Student: The target is a response regulator from Clostridium beijerinckii, possibly just one domain of it. How does the starting design, a 68-residue minibinder, sit against it?

Target: MYGVLIADDEPLMRASLKVMISKVEGFEVLYSVGSGEQAVEICKNNKIDIVFMDIMMPGESGIESSKKIYTINPSTTIFIVSSYNSFDFAIEALKTKVKEYISKPVSFSQIEKLLSNYKDENQNVKSEIEGNKYDSLLLIIKEKITKKCIMKFLR

Starting design: MSNKDVELYAYDEIDGIVVEVYKVKDDGRDILLFSAYRAGDSNYPPYELDDPDISPEEALRRAKAYAN

Predicted complex (target, then binder):
């Protein structure tokens, strides 16, 4: 049973993630908090396997909180969940050790895939060849930036 | 230890469309969420129902109205 922490300042988003994660066997939401600071504090005092972290919260950004959580325990897997896609955040996300970036709106199929992959990687000690998280995150960011530029020119 | 904060509050499946309503405890509050989707398609995010105190039958009626 893997322990999950959700950090998002929107109650609807926290509830939505709870529903989607509850449908995947082997995972339990242990904490659901509204700030990055609270998420960091929980990770200091508890063993957390997975964090779903929003970028834009009042106070500390999810990027900064993710860096702190990685320092506390590099084994904690962090998934960034955000509707925000500015170039500046893309650069900062590449500098972090997060596992994957998830664009809102979040679907159950995305959550199921992420959690199933997590189980496979943690049960299989050797799983090296599968795609690099930096490459996946970079491709998602590039696609969003490119679409934004194209839309601007077509107007 | 964990409590299950998530309850399947109501469910229906009509003509290949699944309607699910969940009651979720979050930060001391109850939130009703629903999803309406074709079986095998789960790309739609859940939507909130404004009143967490409505009956399961009323929650289904409102969820179905949104799906149309």
């Amino acid at each position: 049973m893997y322990g999950v922490l959700i950090a998002d300042d929107e109650p609807l988003m926290r509830a939505s993630l709870k529903v989607m994660i509850s449908k995947v066997e082997g995972f339990e939401v242990l904490y659901s908090v509204g700030s990055g600071e609270q998420a960091v504090e929980i990770c200091k005092n508890n063993k957390i396997d997975i964090v779903f972290m929003d970028i834009m919260m009042p106070g500390e950004s999810g990027i900064e909180s993710s860096k702190k959580i990685y320092t506390i325990n590099p084994s904690t897997t962090i998934f960034i969940v955000s509707s925000y896609n500015s170039f500046d955040f893309a650069i900062e996300a590449l500098k972090t050790k997060v596992k994957e970036y998830i664009s809102k709106p979040v679907s159950f199929s995305q959550i199921e895939k992420l959690l199933s992959n997590y189980k496979d990687e943690n049960q299989n000690v050797k799983s090296e060849i599968e795609g690099n998280k930096y490459d996946s995150l970079l491709l998602i960011i590039k696609e969003k930036i490119t679409k934004k530029c194209i839309m601007k020119f077509l107007r | 230890m964990s409590n299950k904060d998530v309850e399947l509050y109501a469910y229906d499946e009509i003509d290949g469309i699944v309607v699910e309503v969940y009651k979720v405890k979050d930060d001391g509050r109850d939130i009703l969420l629903f999803s309406a989707y074709r079986a095998g398609d789960s790309n739609y995010p859940p939507y909130e129902l404004d009143d967490p105190d409505i009956s399961p039958e009323e929650a289904l009626r409102r969820a179905k109205a949104y799906a149309n």

Tutor: Its three strands lie across the target helix carrying Ala15, Lys18, Val19 and Lys23, while a loop reaches toward target Phe108. All structures and changes in binding here are computed, not measured. Each candidate is built from and compared with the template, the best design so far.

Student: Is the Asp26Glu candidate predicted to bind worse?

Tutor: Yes, far worse. The binder's Asp26, on the second strand, forms salt bridges with target Arg14 and Lys18 and a hydrogen bond with Ser32. Glutamate keeps the charge, yet no reliable complex emerges, and the contacts don't explain why.

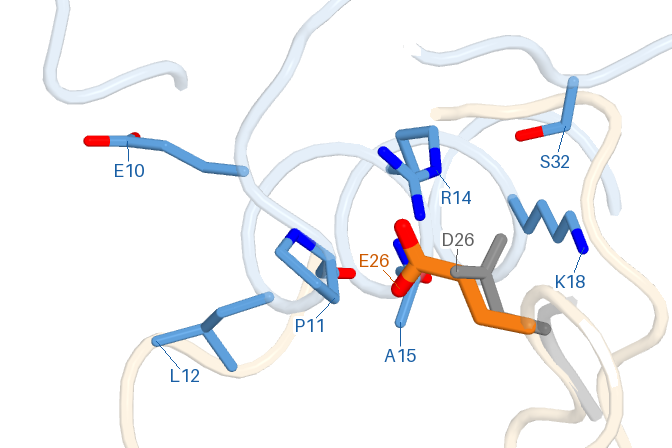
Asp26Glu overlaid on the template's pose near target Arg14, Lys18 and Ser32, with the old side chain gray, the new one orange and target residues blue. These views use one predicted model apiece and draw its polar contacts as dashes; the discussion ignores those that don't recur across predictions.

Student: Should Tyr22Gln, Lys25Glu, Asp26Leu and Leu33Tyr together engage the target more strongly?

Tutor: No, far less strongly in the prediction, which leaves the placement uncertain. Leucine cannot make Asp26's salt bridges, and tyrosine may crowd target Ala15 and Ser16, but no single mutation can be blamed.

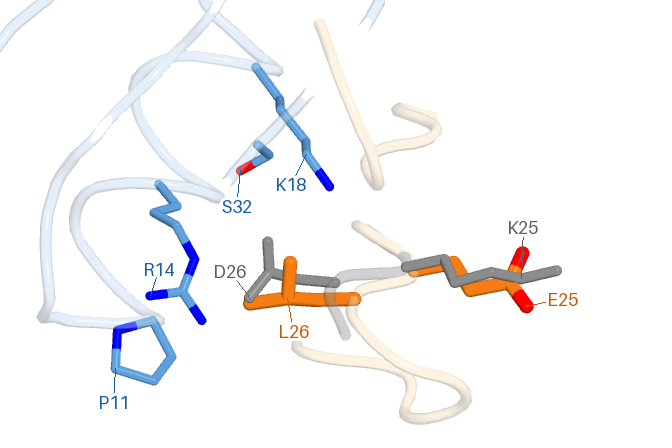
Asp26Leu and Lys25Glu overlaid on the template's pose near target Arg14 and Lys18.

Student: Is Glu20Leu a predicted upgrade?

Tutor: No, a large downgrade, with no dependable docking. The binder's Glu20 pairs with target Lys23, so losing that charge is the likely cost.

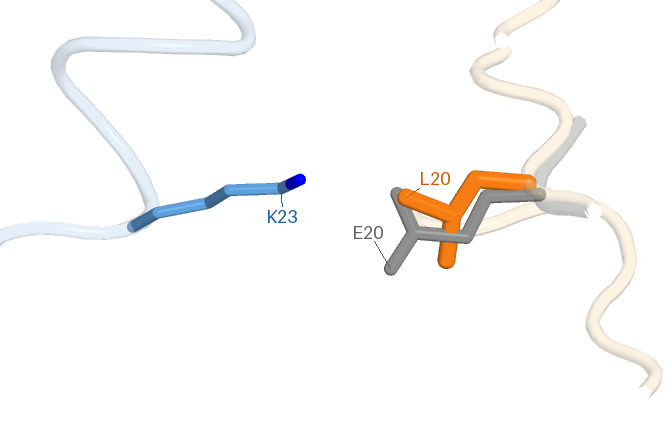
Glu20Leu overlaid on the template's pose beside target Lys23.

Student: Is Arg29Gln expected to bind worse?

Tutor: No, about equally. Neither side chain at this third-strand position keeps steady contact with the target. The starting design remains the template.

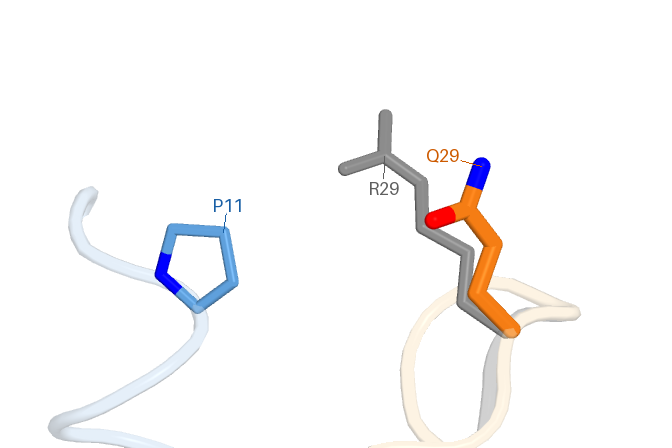
Arg29Gln near target Pro11.

Student: Will Pro45Leu strengthen predicted binding?

Tutor: Yes, greatly, and it enters the template. The loop's proline grazes target Val106, while leucine also brushes Pro105 and Ser107. Binder Ser42 gains contact with target Ser109, though binder Asn43 loses its hydrogen bonds to Ser107 and Ser109. These small shifts hardly explain the gain; perhaps the loop settles better without proline's rigid ring.

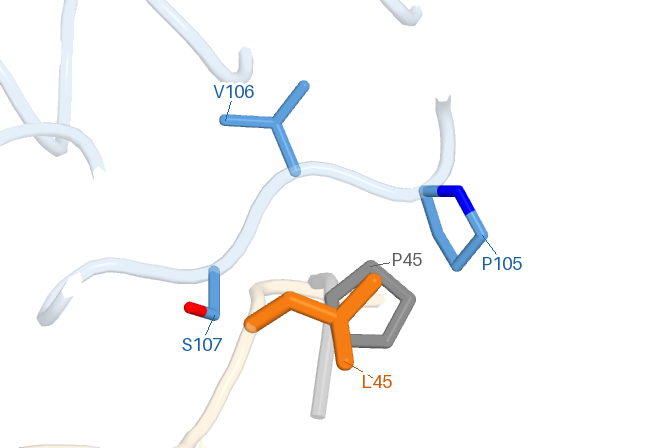
Pro45Leu beside target Pro105, Val106 and Ser107.

Student: Is Val24Leu an upgrade in the model?

Tutor: No, a steep downgrade, without a credible bound arrangement. The binder's Val24 rests against target Ala15 and Lys18. Valine suits strands, and there may be no room for anything longer.

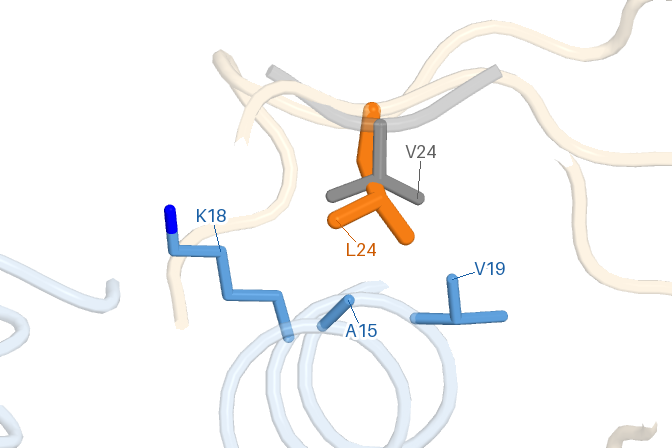
Val24Leu overlaid on the template's pose near target Ala15, Lys18 and Val19.

Student: Do Val6Ile, Glu20Asp, Tyr22Met and Val24Trp together weaken predicted binding?

Tutor: Yes, severely, and the placement becomes unreliable. These positions meet the target helix from Ala15 to Lys23. Tryptophan would fit the idea of crowding at 24, but it isn't isolated.

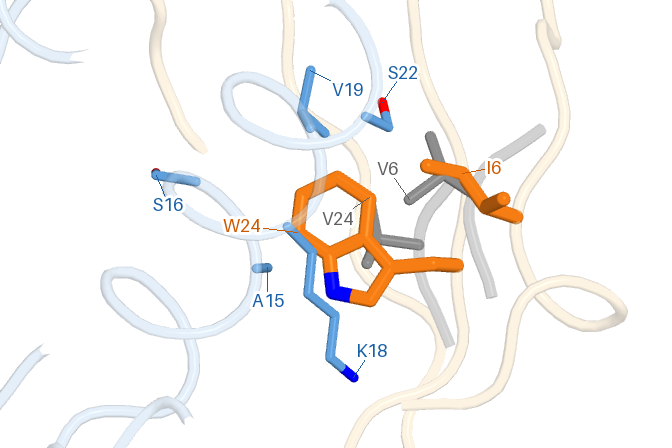
Val6Ile and Val24Trp overlaid on the template's pose near target Ala15, Lys18 and Val19.

Student: Should Ser42Lys engage the target more strongly?

Tutor: Yes, more strongly by prediction, so it joins the template. Lysine retains serine's contacts with target Phe108 and Ser109, including the backbone hydrogen bond to Ser109. It also reaches target Glu112, forming a salt bridge that plausibly explains the gain.

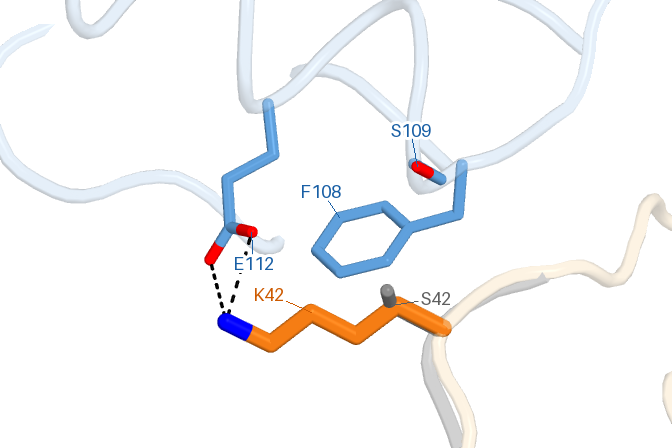
Ser42Lys beside target Phe108, Ser109 and Glu112.

Student: Is Asp26Glu a predicted upgrade on this template?

Tutor: No, a sideways move, and it isn't kept. Glutamate preserves the salt bridges, touches target Pro11 and hydrogen-bonds to target Ser32, without clear benefit. Its earlier collapse therefore seems to depend on the surrounding design.

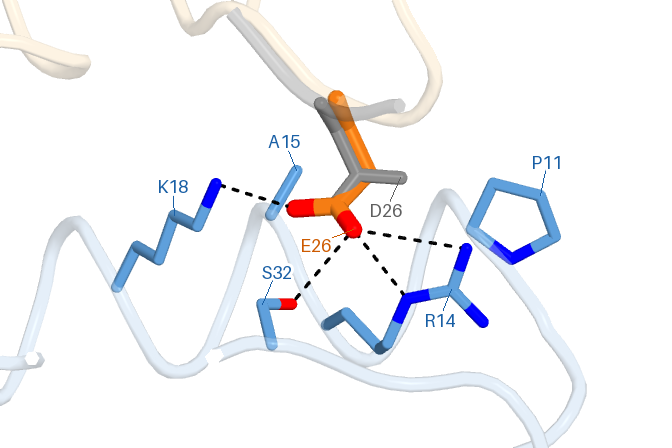
Asp26Glu near target Pro11, Arg14, Lys18 and Ser32.

Student: Is a candidate with Asn3Leu, Lys42Asp, Asn43Asp and Glu48Tyr expected to bind worse?

Tutor: Yes, far worse, with no trustworthy complex. Aspartate at 42 gives up the salt bridge and might repel target Glu112, though the other mutations could contribute.

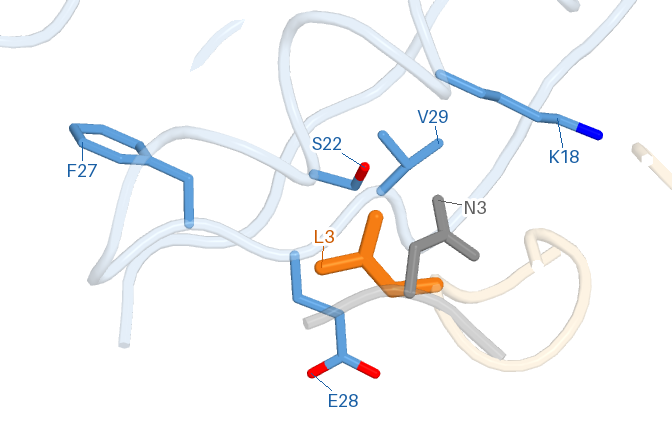
Asn3Leu overlaid on the template's pose near target Lys18, Ser22 and Val29.

Student: Will Ala10Gly, Lys42Ser, Leu45Gln and Glu48Lys tighten predicted binding?

Tutor: No, they weaken it. Gly10, like alanine, makes no steady contact, and Gln45 and Lys48 touch the same target residues as before. Ser42 loses the bridge to target Glu112, a plausible cause that this combination cannot single out.

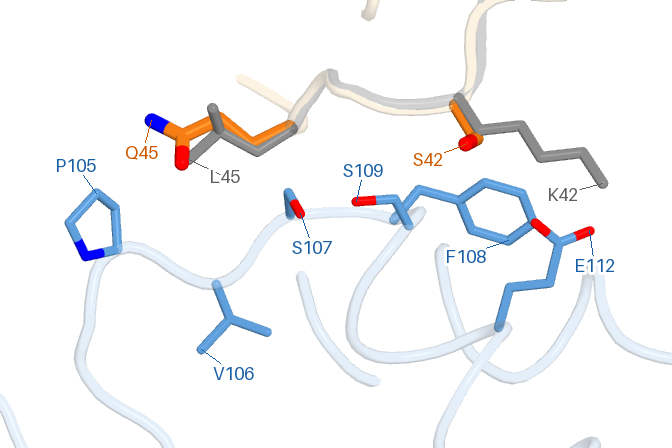
Lys42Ser and Leu45Gln near target Pro105, Phe108 and Glu112.

Student: Are Tyr22Leu, Tyr37Trp, Tyr44Phe and Glu48Lys an upgrade in the model?

Tutor: No, a major downgrade, and the binder finds no convincing position. The template's Tyr37 and Tyr44 hydrogen-bond to target Lys23, and both replacements lack the hydroxyl. That may matter, as may losing the ring at 22 over target Val19.

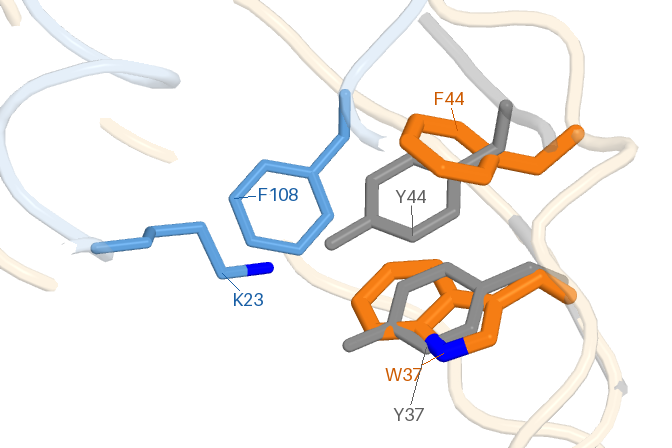
Tyr44Phe and Tyr37Trp overlaid on the template's pose near target Lys23 and Phe108.

Student: Is Glu48Asn predicted to bind worse?

Tutor: No, about equally, so the template stands. Both loop residues lie against target Leu12, which binder Ile31 now touches too. The charge at 48 seems dispensable.

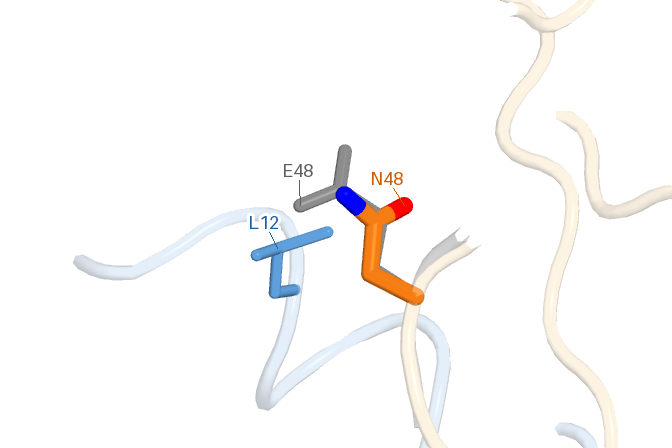
Glu48Asn beside target Leu12.

Student: Should Met1Val, Leu33Gln, Lys42Met and Leu45Gly engage the target more strongly?

Tutor: No, the prediction is far weaker and the docking uncertain. Methionine cannot form a salt bridge with target Glu112, glutamine puts a polar group by target Ala15, and glycine may loosen the loop. Any could contribute.

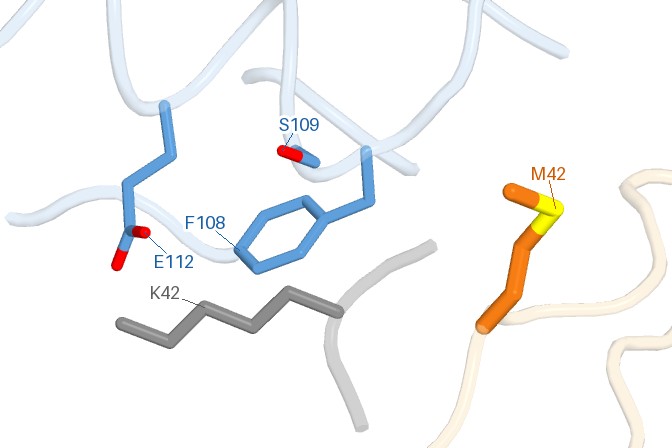
Lys42Met overlaid on the template's pose near target Phe108, Ser109 and Glu112.

Student: Are Tyr22Phe, Asp26Glu, Pro46Leu and Glu48Asn a predicted upgrade?

Tutor: Yes, an upgrade, and all four enter the template. Phe22 adds target Lys23 to its Val19 contact, and Leu46 adds target Val19 to proline's Ser16 and Met20. Glu26 reaches target Pro11, and Asn48 stays against Leu12. Binder Asp27 gains a bridge to target Arg14, while binder Tyr37 loses its bond to Lys23. The mutations at 26 and 48 each made little difference on the preceding template, so hydrophobic contact at 22 or 46 may be responsible, though neither is isolated.

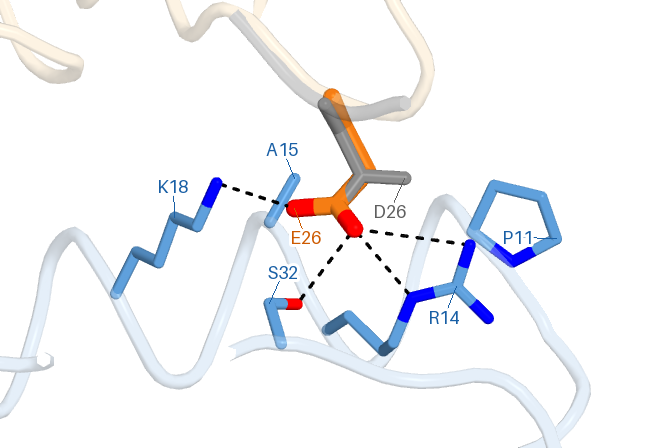
Asp26Glu near target Pro11, Arg14, Lys18 and Ser32.

Student: Are Glu26Asp, Leu33Val, Lys42Asp and Leu46Phe expected to make binding worse?

Tutor: Yes, far worse. Asp42 puts a negative charge near target Glu112, and Val33 only skims the helix that leucine rested against. Phe46 loses target Ser16, and Asp26 loses Pro11. Repulsion and a looser fit probably combine.

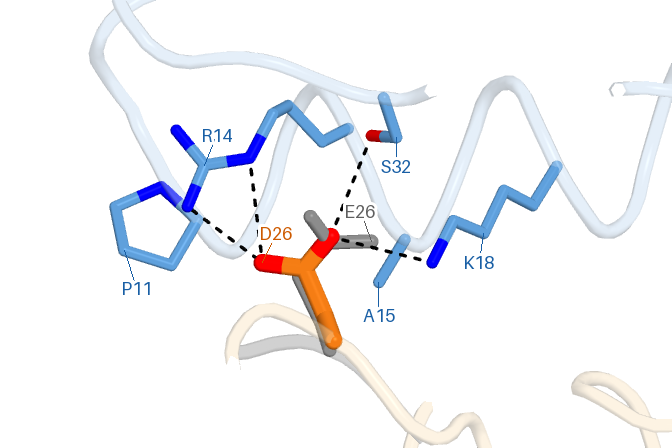
Glu26Asp near target Pro11, Arg14, Lys18 and Ser32.

Student: Will Glu26Asp alone strengthen predicted binding?

Tutor: No, it is about as strong, and Glu26 stays. Aspartate gives up target Pro11 and Ser32 but still bridges Arg14 and Lys18. This suggests the previous candidate's drop comes mainly from its other mutations.

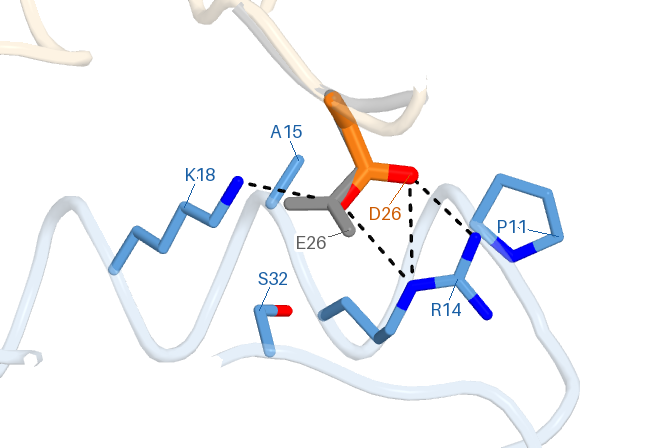
Glu26Asp beside target Arg14 and Lys18, with Pro11 and Ser32 nearby.

Student: Which design is best overall?

Tutor: The one carrying Tyr22Phe, Asp26Glu, Ser42Lys, Pro45Leu, Pro46Leu and Glu48Asn. It is predicted to bind far better than the start, with a confidently modelled interface.

Final design: MSNKDVELYAYDEIDGIVVEVFKVKEDGRDILLFSAYRAGDKNYLLYNLDDPDISPEEALRRAKAYAN

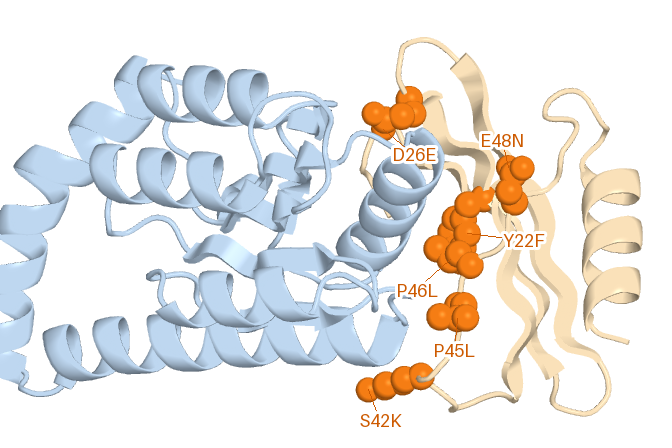
The final complex, with the target pale blue, the binder pale orange and side chains that differ from the start as orange spheres.

Student: So what does this target want from a binder?

Tutor: The predictions favor a hydrophobic center bordered by complementary charges. Binder Val6, Phe22, Val24, Ile31, Leu33 and Leu46 cover the target helix around Ala15 and Val19. Glu20 meets target Lys23, an acid at 26 meets Arg14 and Lys18, and Lys42 meets Glu112. Either acid serves at 26 in the later templates. In the loop, leucine is favored over proline at 45, Tyr44 lies against target Phe108, and position 48 accepts glutamate or asparagine.

The predictions argue against enlarging Val24 or removing the charge at 20. Less certainly, since these mutations come only in combinations, they disfavor an acid at 42, replacing Leu33 and losing Tyr44's hydroxyl.